# Nanobody edits against a Brassica pentacotripeptide-repeat region

The target was the pentacotripeptide-repeat region of a PRORP domain-containing protein from Brassica.

Target sequence: MKNQGSGPNVYAYNALMSGMVKAGIINEAKTLLRKMEENGCSPDVNSHNIILNGFARTGALRRAIEMFEAMKRSGVIKRSGVIKPDGVTYNTLFGCFAHAGMFEEAARMMGEMEDKGFCV

Starting nanobody, numbered sequentially along the chain: DVQLVESGGGLVQPGGSLRLSCAASGDTIRGYVMGWYRQAPGKQRELVATILPNGGPYYADSVKGRFTISRDNAKNTVYLQMNSLRPEDTAVYYCNAFRGSSSSGISDYWGQGTLVTVSS

Backbone model:
């Protein structure tokens, strides 16, 4: 089913955020993520993964880690729903840790992926 | 635990340069994302620069092109070379050592700070 409203849908917002991340304006993309809910369009896990990947690939690893930990602690109380890390989230951080030379963290990430059943 | 001690702060005229040092003890910095943050009076602490274990740097837009972060793992020390200083760079500068994203959480250590004053 295509978007039935007059405003952008999740796919349109995600495309814009992805473009902003590629242009190096990641903080603005994160602001747009918050505005999605204000505009009646609930972010999905892909919306969050786009921003996470932006932080991870630019070397803002602290921000990526903080965002990941917040995603893990998201509660069911929030009106925007529960956004939990998925296989894409874990693979992004695993690759980021390995590239950065943080091999203990990469190994722990792999263990969490296995525990949650994301590995094939 | 990691103990961090900053040095090299002082009074400098606009357009001048300073080099900050952050000496670490208690553990090696090899596996840590090292960083410099600053806090001006009445402002929140903000990121200045980070450097990954593999040496990849990240800079806030306000300092890009003027500041250079580096690390010397053998000396267990991180540096911030600050060039073309402006009055708005006046702040207490804090060294940070950050790692983790596992079930055991985050390790996040801070120094006591060193004052940089840029004034004519």
């Amino acid at each position: 089913m295509k978007n039935q409203g007059s405003g952008p849908n999740v796919y349109a917002y995600n495309a814009l955020m992805s473009g902003m991340v590629k242009a190096g304006i990641i903080n603005e993309a994160k602001t747009l993520l918050r505005k999605m809910e204000e505009n009646g369009c609930s972010p999905d896990v892909n919306s969050h993964n786009i921003i996470l990947n932006g932080f991870a690939r630019t070397g803002a690893l602290r921000r990526a880690i903080e965002m990941f930990e917040a995603m893990k602690r998201s509660g069911v109380i929030k009106r925007s729903g529960v956004i939990k890390p998925d296989g894409v989230t874990y693979n992004t951080l695993f690759g980021c840790f390995a590239h950065a030379g943080m091999f203990e963290e990469a190994a722990r990430m792999m263990g969490e992926m296995e525990d949650k059943g994301f590995c094939v | 635990d990691v103990q961090l001690v900053e040095s090299g702060g002082g009074l400098v005229q606009p357009g001048g340069s300073l080099r900050l040092s952050c000496a670490a003890s208690g553990d090696t910095i090899r596996g840590y994302v090292m960083g410099w943050y600053r806090q001006a009076p009445g402002k929140q602490r903000e990121l200045v620069a980070t450097i990954l274990p593999n040496g990849g740097p990240y800079y806030a837009d306000s300092v890009k092109g003027r500041f250079t972060i580096s690390r010397d793992n053998a000396k267990n020390t991180v540096y911030l070379q600050m060039n073309s200083l402006r009055p708005e760079d006046t702040a207490v500068y804090y060294c940070n050592a950050f790692r983790g994203s596992s079930s055991s959480g985050i390790s996040d250590y801070w120094g006591q700070g060193t004052l940089v004053t840029v004034s004519s």

All structures and outcomes here are a model's predictions, plausible but never checked by experiment.

## Trial 1: S102L

In the starting design, which served as the first baseline, S102 of the binder's CDR3 rested against target R108. Replacing it with leucine reduced predicted binding. The variant could not be placed reliably on the target, so its contacts offered no explanation.

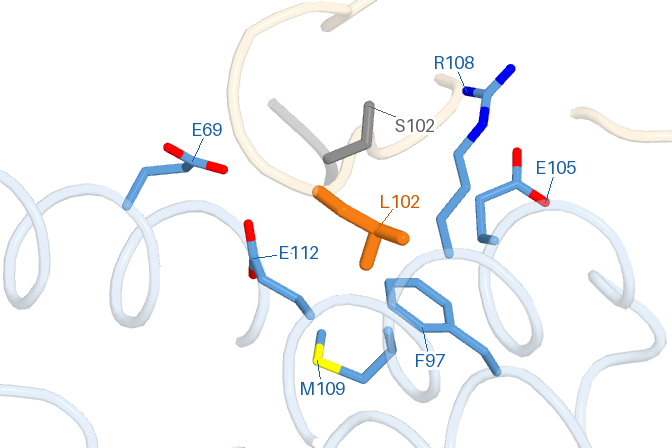
S102L, with the old side chain in gray, the new one in orange, and target residues including E105, R108 and E112 in blue. Throughout, dashed lines are the polar contacts of just the one model drawn; the text follows the consensus of the predictions, so the two can differ.

## Trial 2: N54G

Binder N54, in CDR2, hydrogen-bonded to the backbone of target H99 and lay against target A100, with which it also shared a backbone-to-backbone hydrogen bond. The glycine variant ranked lower and had no dependable pose. Removing the side chain probably cost the bond to target H99 and loosened the loop.

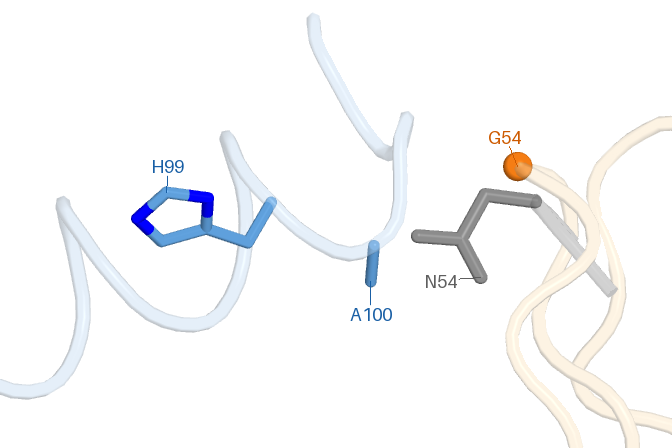
N54G beside target H99 and A100.

## Trial 3: L52I/P53M

These neighboring CDR2 residues made nonpolar contacts, L52 with target L61 and P53 with target M102. Predicted binding was reduced, and the binder's placement became uncertain. Branching nearer the backbone at 52 or losing proline's rigidity at 53 may have reshaped the loop, but neither edit was tested alone.

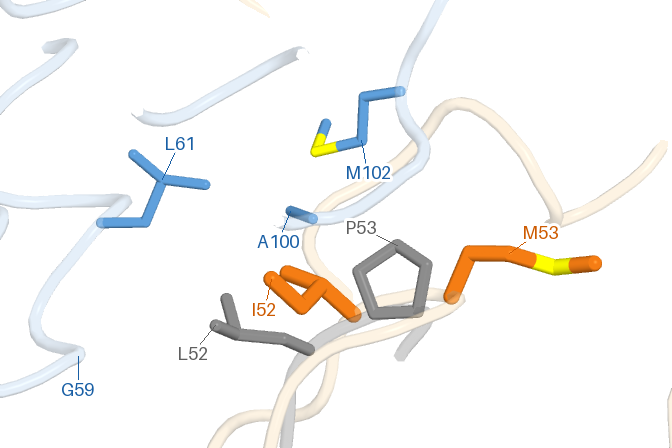
L52I/P53M with target G59, L61, A100 and M102.

## Trial 4: P53I/N54V/S102R

In the baseline, binder P53 touched target M102, binder N54 bonded to the backbone of target H99 and A100, and binder S102 met target R108. The combination ranked lower, with no trustworthy complex to inspect. Valine cannot form asparagine's side-chain hydrogen bonds, and the new arginine may have been repelled by target R108, though the individual effects were unresolved.

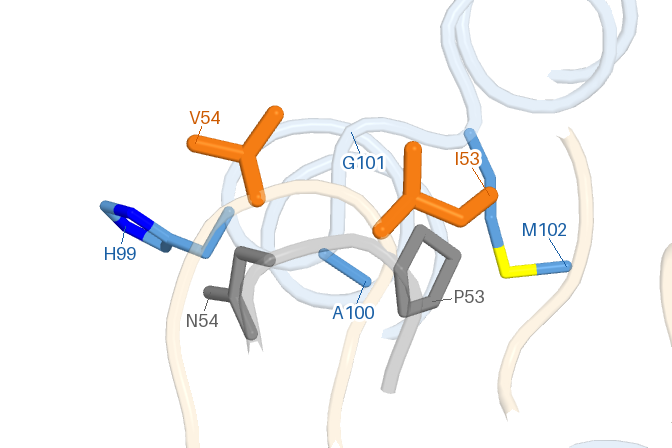
P53I/N54V near target H99, A100, G101 and M102.

## Trial 5: S102Y

Tyrosine replaced the small CDR3 serine that lay against target R108. This design ranked below the baseline. No clear binding arrangement emerged, leaving it unknown whether the ring lacked room or altered the loop's shape.

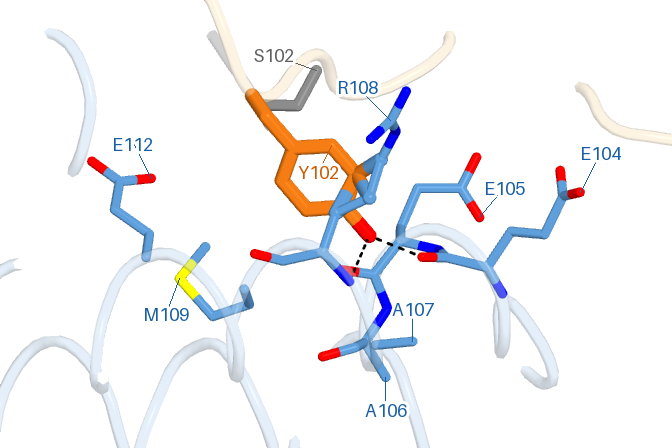
S102Y with target residues including E104, E105, R108 and M109.

## Trial 6: G56N/S102M/S104R

Of these binder positions, only S102 had a consistent partner, target R108; G56 in CDR2 and S104 in CDR3 had none. Together the edits reduced predicted binding. The modelled complex was too uncertain to show which was responsible.

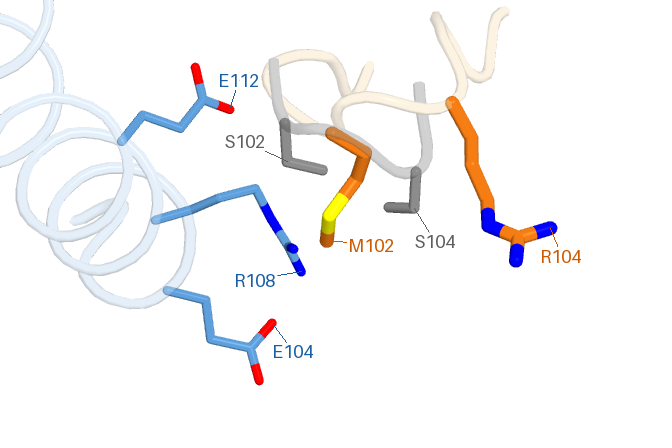
S102M/S104R near target E104, R108 and E112.

## Trial 7: V33I

Binder V33, in CDR1, sat against target M102. With isoleucine there, the design ranked higher and became the baseline. I33 kept that contact and also reached target L61, suggesting that the extra carbon filled this hydrophobic patch more completely.

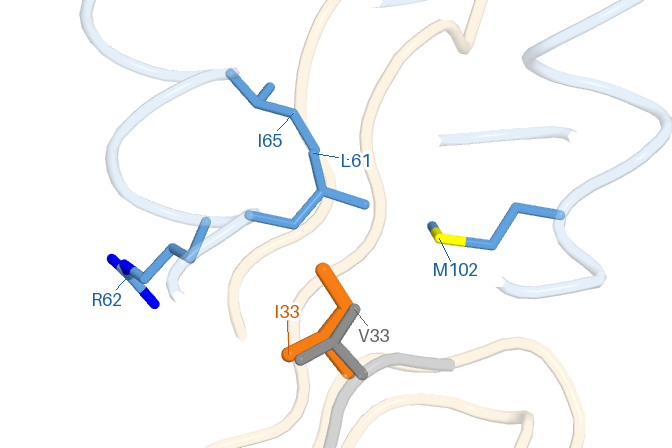
V33I with target L61, R62, I65 and M102.

## Trial 8: I33V/L52A/F98L

Each edit shortened a hydrophobic binder side chain. I33 had touched target L61 and M102, L52 target L61 and A100, and F98, in CDR3, target R62 and I65. Predicted binding was essentially unchanged, and the baseline was kept.

V33 retained the contacts of I33, but A52 lost target L61 and L98 lost target I65. Elsewhere, binder P53 picked up target G101 and binder I106 picked up target I65. A small resettling of the interface may have offset the losses.

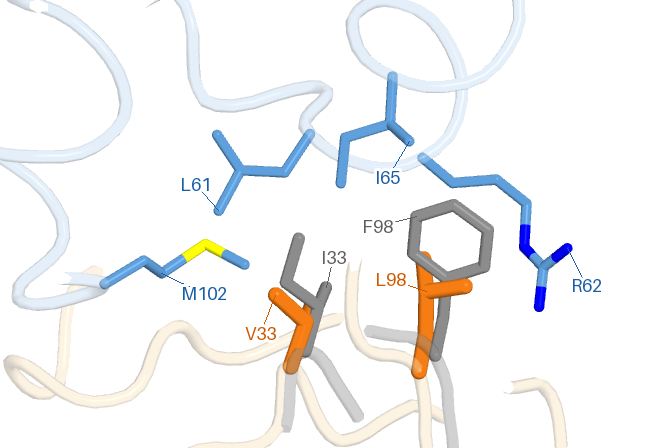
I33V/F98L beside target L61, R62, I65 and M102.

## Trial 9: S102A

In the V33I baseline, binder S102 only grazed target R108. The alanine variant ranked about level with it and was not carried forward. A102 lay against target F68 and M109 and made a backbone hydrogen bond to target K72. Why these new contacts brought no net gain was unclear.

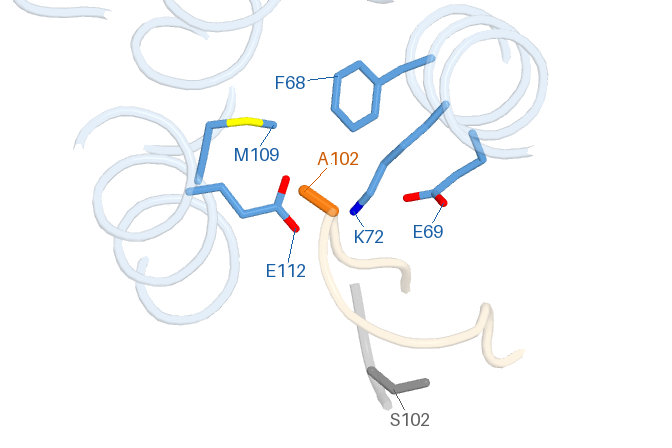
S102A, with the old binder overlaid on the new pose, near target F68, K72 and M109.

## Trial 10: F98Y/S101V/S102A

Within CDR3, F98 rested on target R62 and I65, S101 made a backbone hydrogen bond to target R108, and S102 brushed the same arginine. Predicted binding improved, and all three edits joined V33I in the baseline.

Y98 kept the contacts of F98, and A102 still only skimmed target R108. V101 traded the hydrogen bond for a seat among target I65, F97, E105 and R108, while binder I106 lost contact with target E69. Burying valine in this partly nonpolar site was a plausible source of the gain. S102A alone had been neutral, but the contributions of F98Y and S101V were not separated.

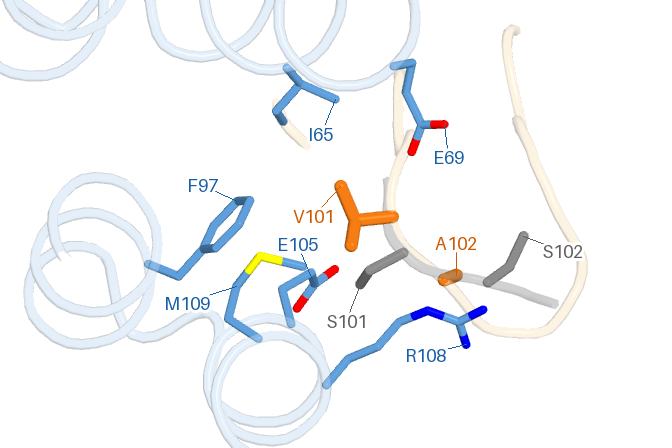
S101V/S102A with target residues including I65, F97, E105 and R108.

## Trial 11: R99Y/G100N

Binder R99 formed salt bridges with target E104 and E105, while G100, next along CDR3, lightly touched target I65 and E69. The variant ranked far lower and had no well-defined position on the target. Tyrosine could not replace arginine's positive charge, and asparagine may have restricted a turn that relied on glycine. Either could have caused the drop.

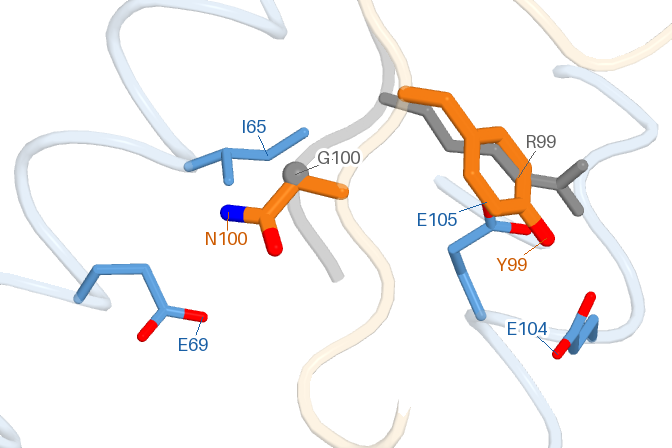
R99Y/G100N, overlaid on the earlier design's pose, with target I65, E69, E104 and E105.

## Trial 12: A102L/S103D

Both CDR3 residues had only marginal contacts, A102 with target R108 and S103 with target E104 and R108. The pair ranked higher and was carried into the baseline.

L102 nestled among target F68, K72, R108 and E112. Both new residues made backbone hydrogen bonds to target E69, although D103 also brought a like charge close to it. Binder G100 gained a backbone hydrogen bond to target E105, and binder V101 now reached target F68 and M109, so the whole loop appeared better seated.

Leucine at 102 had reduced predicted binding in trial 1. Its value therefore probably depended on its surroundings, such as binder V101 or the accompanying D103.

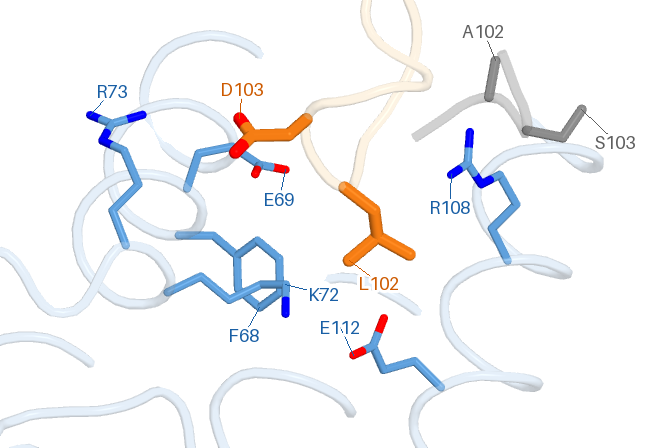
A102L/S103D, with the old binder overlaid on the new pose, among target F68, E69, K72, R108 and E112.

## Trial 13: I33H/Y98H/G100E

Binder I33 contacted target L61 and M102, binder Y98 lay on target R62 and I65, and binder G100 made a backbone hydrogen bond to target E105. Predicted binding was sharply reduced, and no reliable pose remained. The histidines put polar rings on largely nonpolar surfaces, and the glutamate may have been repelled by target E105. Their shares of the loss could not be told apart.

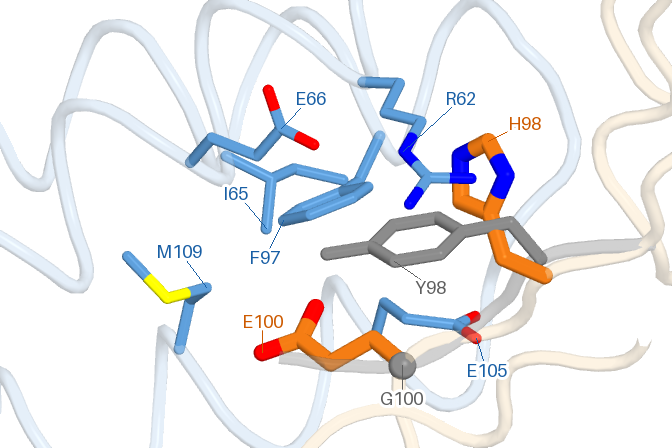
Y98H/G100E, overlaid on the earlier design's pose, near target R62, I65, E66 and E105.

## Trial 14: Y98I

This edit removed the CDR3 ring that rested on target R62 and I65. The design ranked far below the baseline, and its placement was unresolved. Phenylalanine and tyrosine had both fitted here, and leucine was tolerated alongside other edits in trial 8. Isoleucine's branching close to the backbone may thus have mattered more than the missing ring.

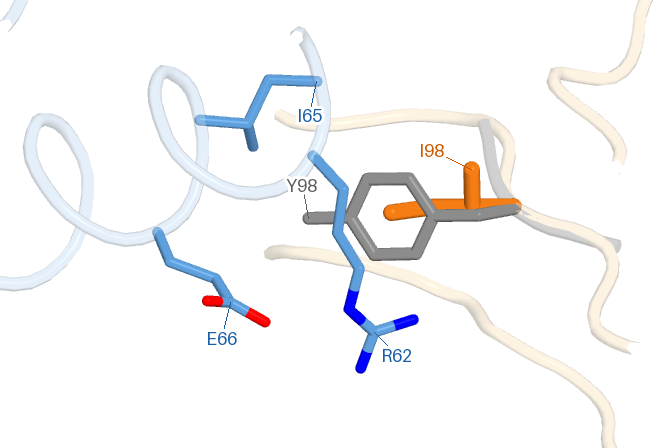
Y98I beside target R62, I65 and E66.

## Trial 15: L102D/G105Y/I106N

In CDR3, L102 sat among target F68, K72, R108 and E112, with a backbone hydrogen bond to target E69. Binder G105 just reached target R108, and binder I106 again touched target E69. The edits greatly reduced predicted binding, leaving no credible complex. Aspartate at 102 would give up nonpolar contact and add negative charge near target E69 and E112, though the other edits may also have contributed.

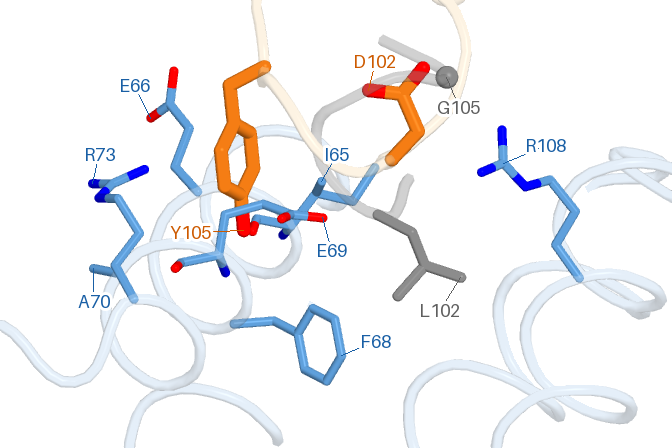
L102D/G105Y, overlaid on the earlier design's pose, with target residues including F68, E69, R73 and R108.

## Trial 16: P53Y/N54L/Y98E

Binder P53 lay against target M102, binder N54 held the backbone of target H99 and A100, and binder Y98 covered target R62 and I65. This variant ranked much lower, and its contacts could not be established. Possible causes included a less rigid CDR2, the loss of asparagine's side-chain hydrogen bonding, and a charge placed beside target I65.

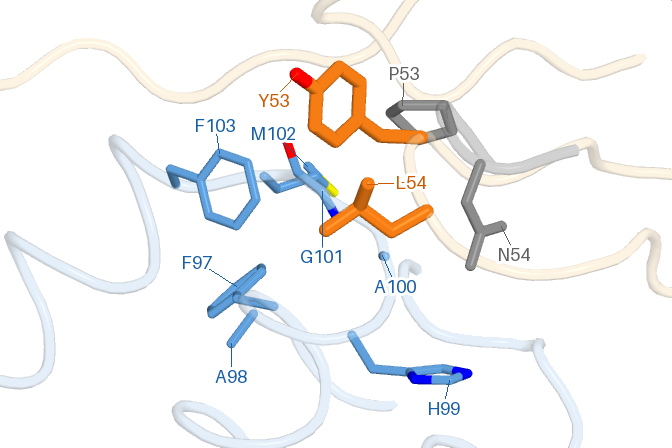
P53Y/N54L, overlaid on the earlier design's pose, near target H99, A100, G101 and M102.

## Final design: V33I/F98Y/S101V/S102L/S103D

The best design was the baseline from trial 12. It ranked far higher than the start, and its interface was predicted with confidence.

Final sequence: DVQLVESGGGLVQPGGSLRLSCAASGDTIRGYIMGWYRQAPGKQRELVATILPNGGPYYADSVKGRFTISRDNAKNTVYLQMNSLRPEDTAVYYCNAYRGVLDSGISDYWGQGTLVTVSS

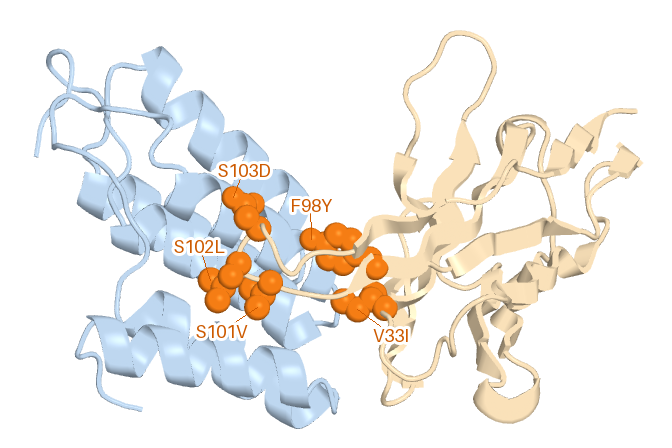
The whole final complex, with the target in pale blue, the binder in pale orange, and side chains that differ from the start as orange spheres.

## What the predictions favored

Around target L61, A100 and M102, the predictions favored nonpolar binder side chains: I33, L52 and P53. V33I was the only improvement traced to a single edit. Beside them, binder N54 supplied hydrogen bonds to the target backbone, and binder Y58 covered target G59 and A60.

In CDR3, the favored design had an aromatic residue at 98 against target R62 and I65. Aliphatic V101 and L102, accompanied by D103, occupied the helical surface around target F68, F97 and M109. Complementary polar groups flanked this core: binder R99 paired with target E104 and E105, while binder N96 and D108, neither of which was edited, engaged target R62.

The clearest binder edits to avoid were glycine at 54, isoleucine at 98, and a bulky residue at 102 in the otherwise unchanged loop. Combined edits also argued, less specifically, against replacing P53, removing the charge at 99, or putting polar or acidic side chains at 33, 98, 100 and, in the remodelled loop, 102.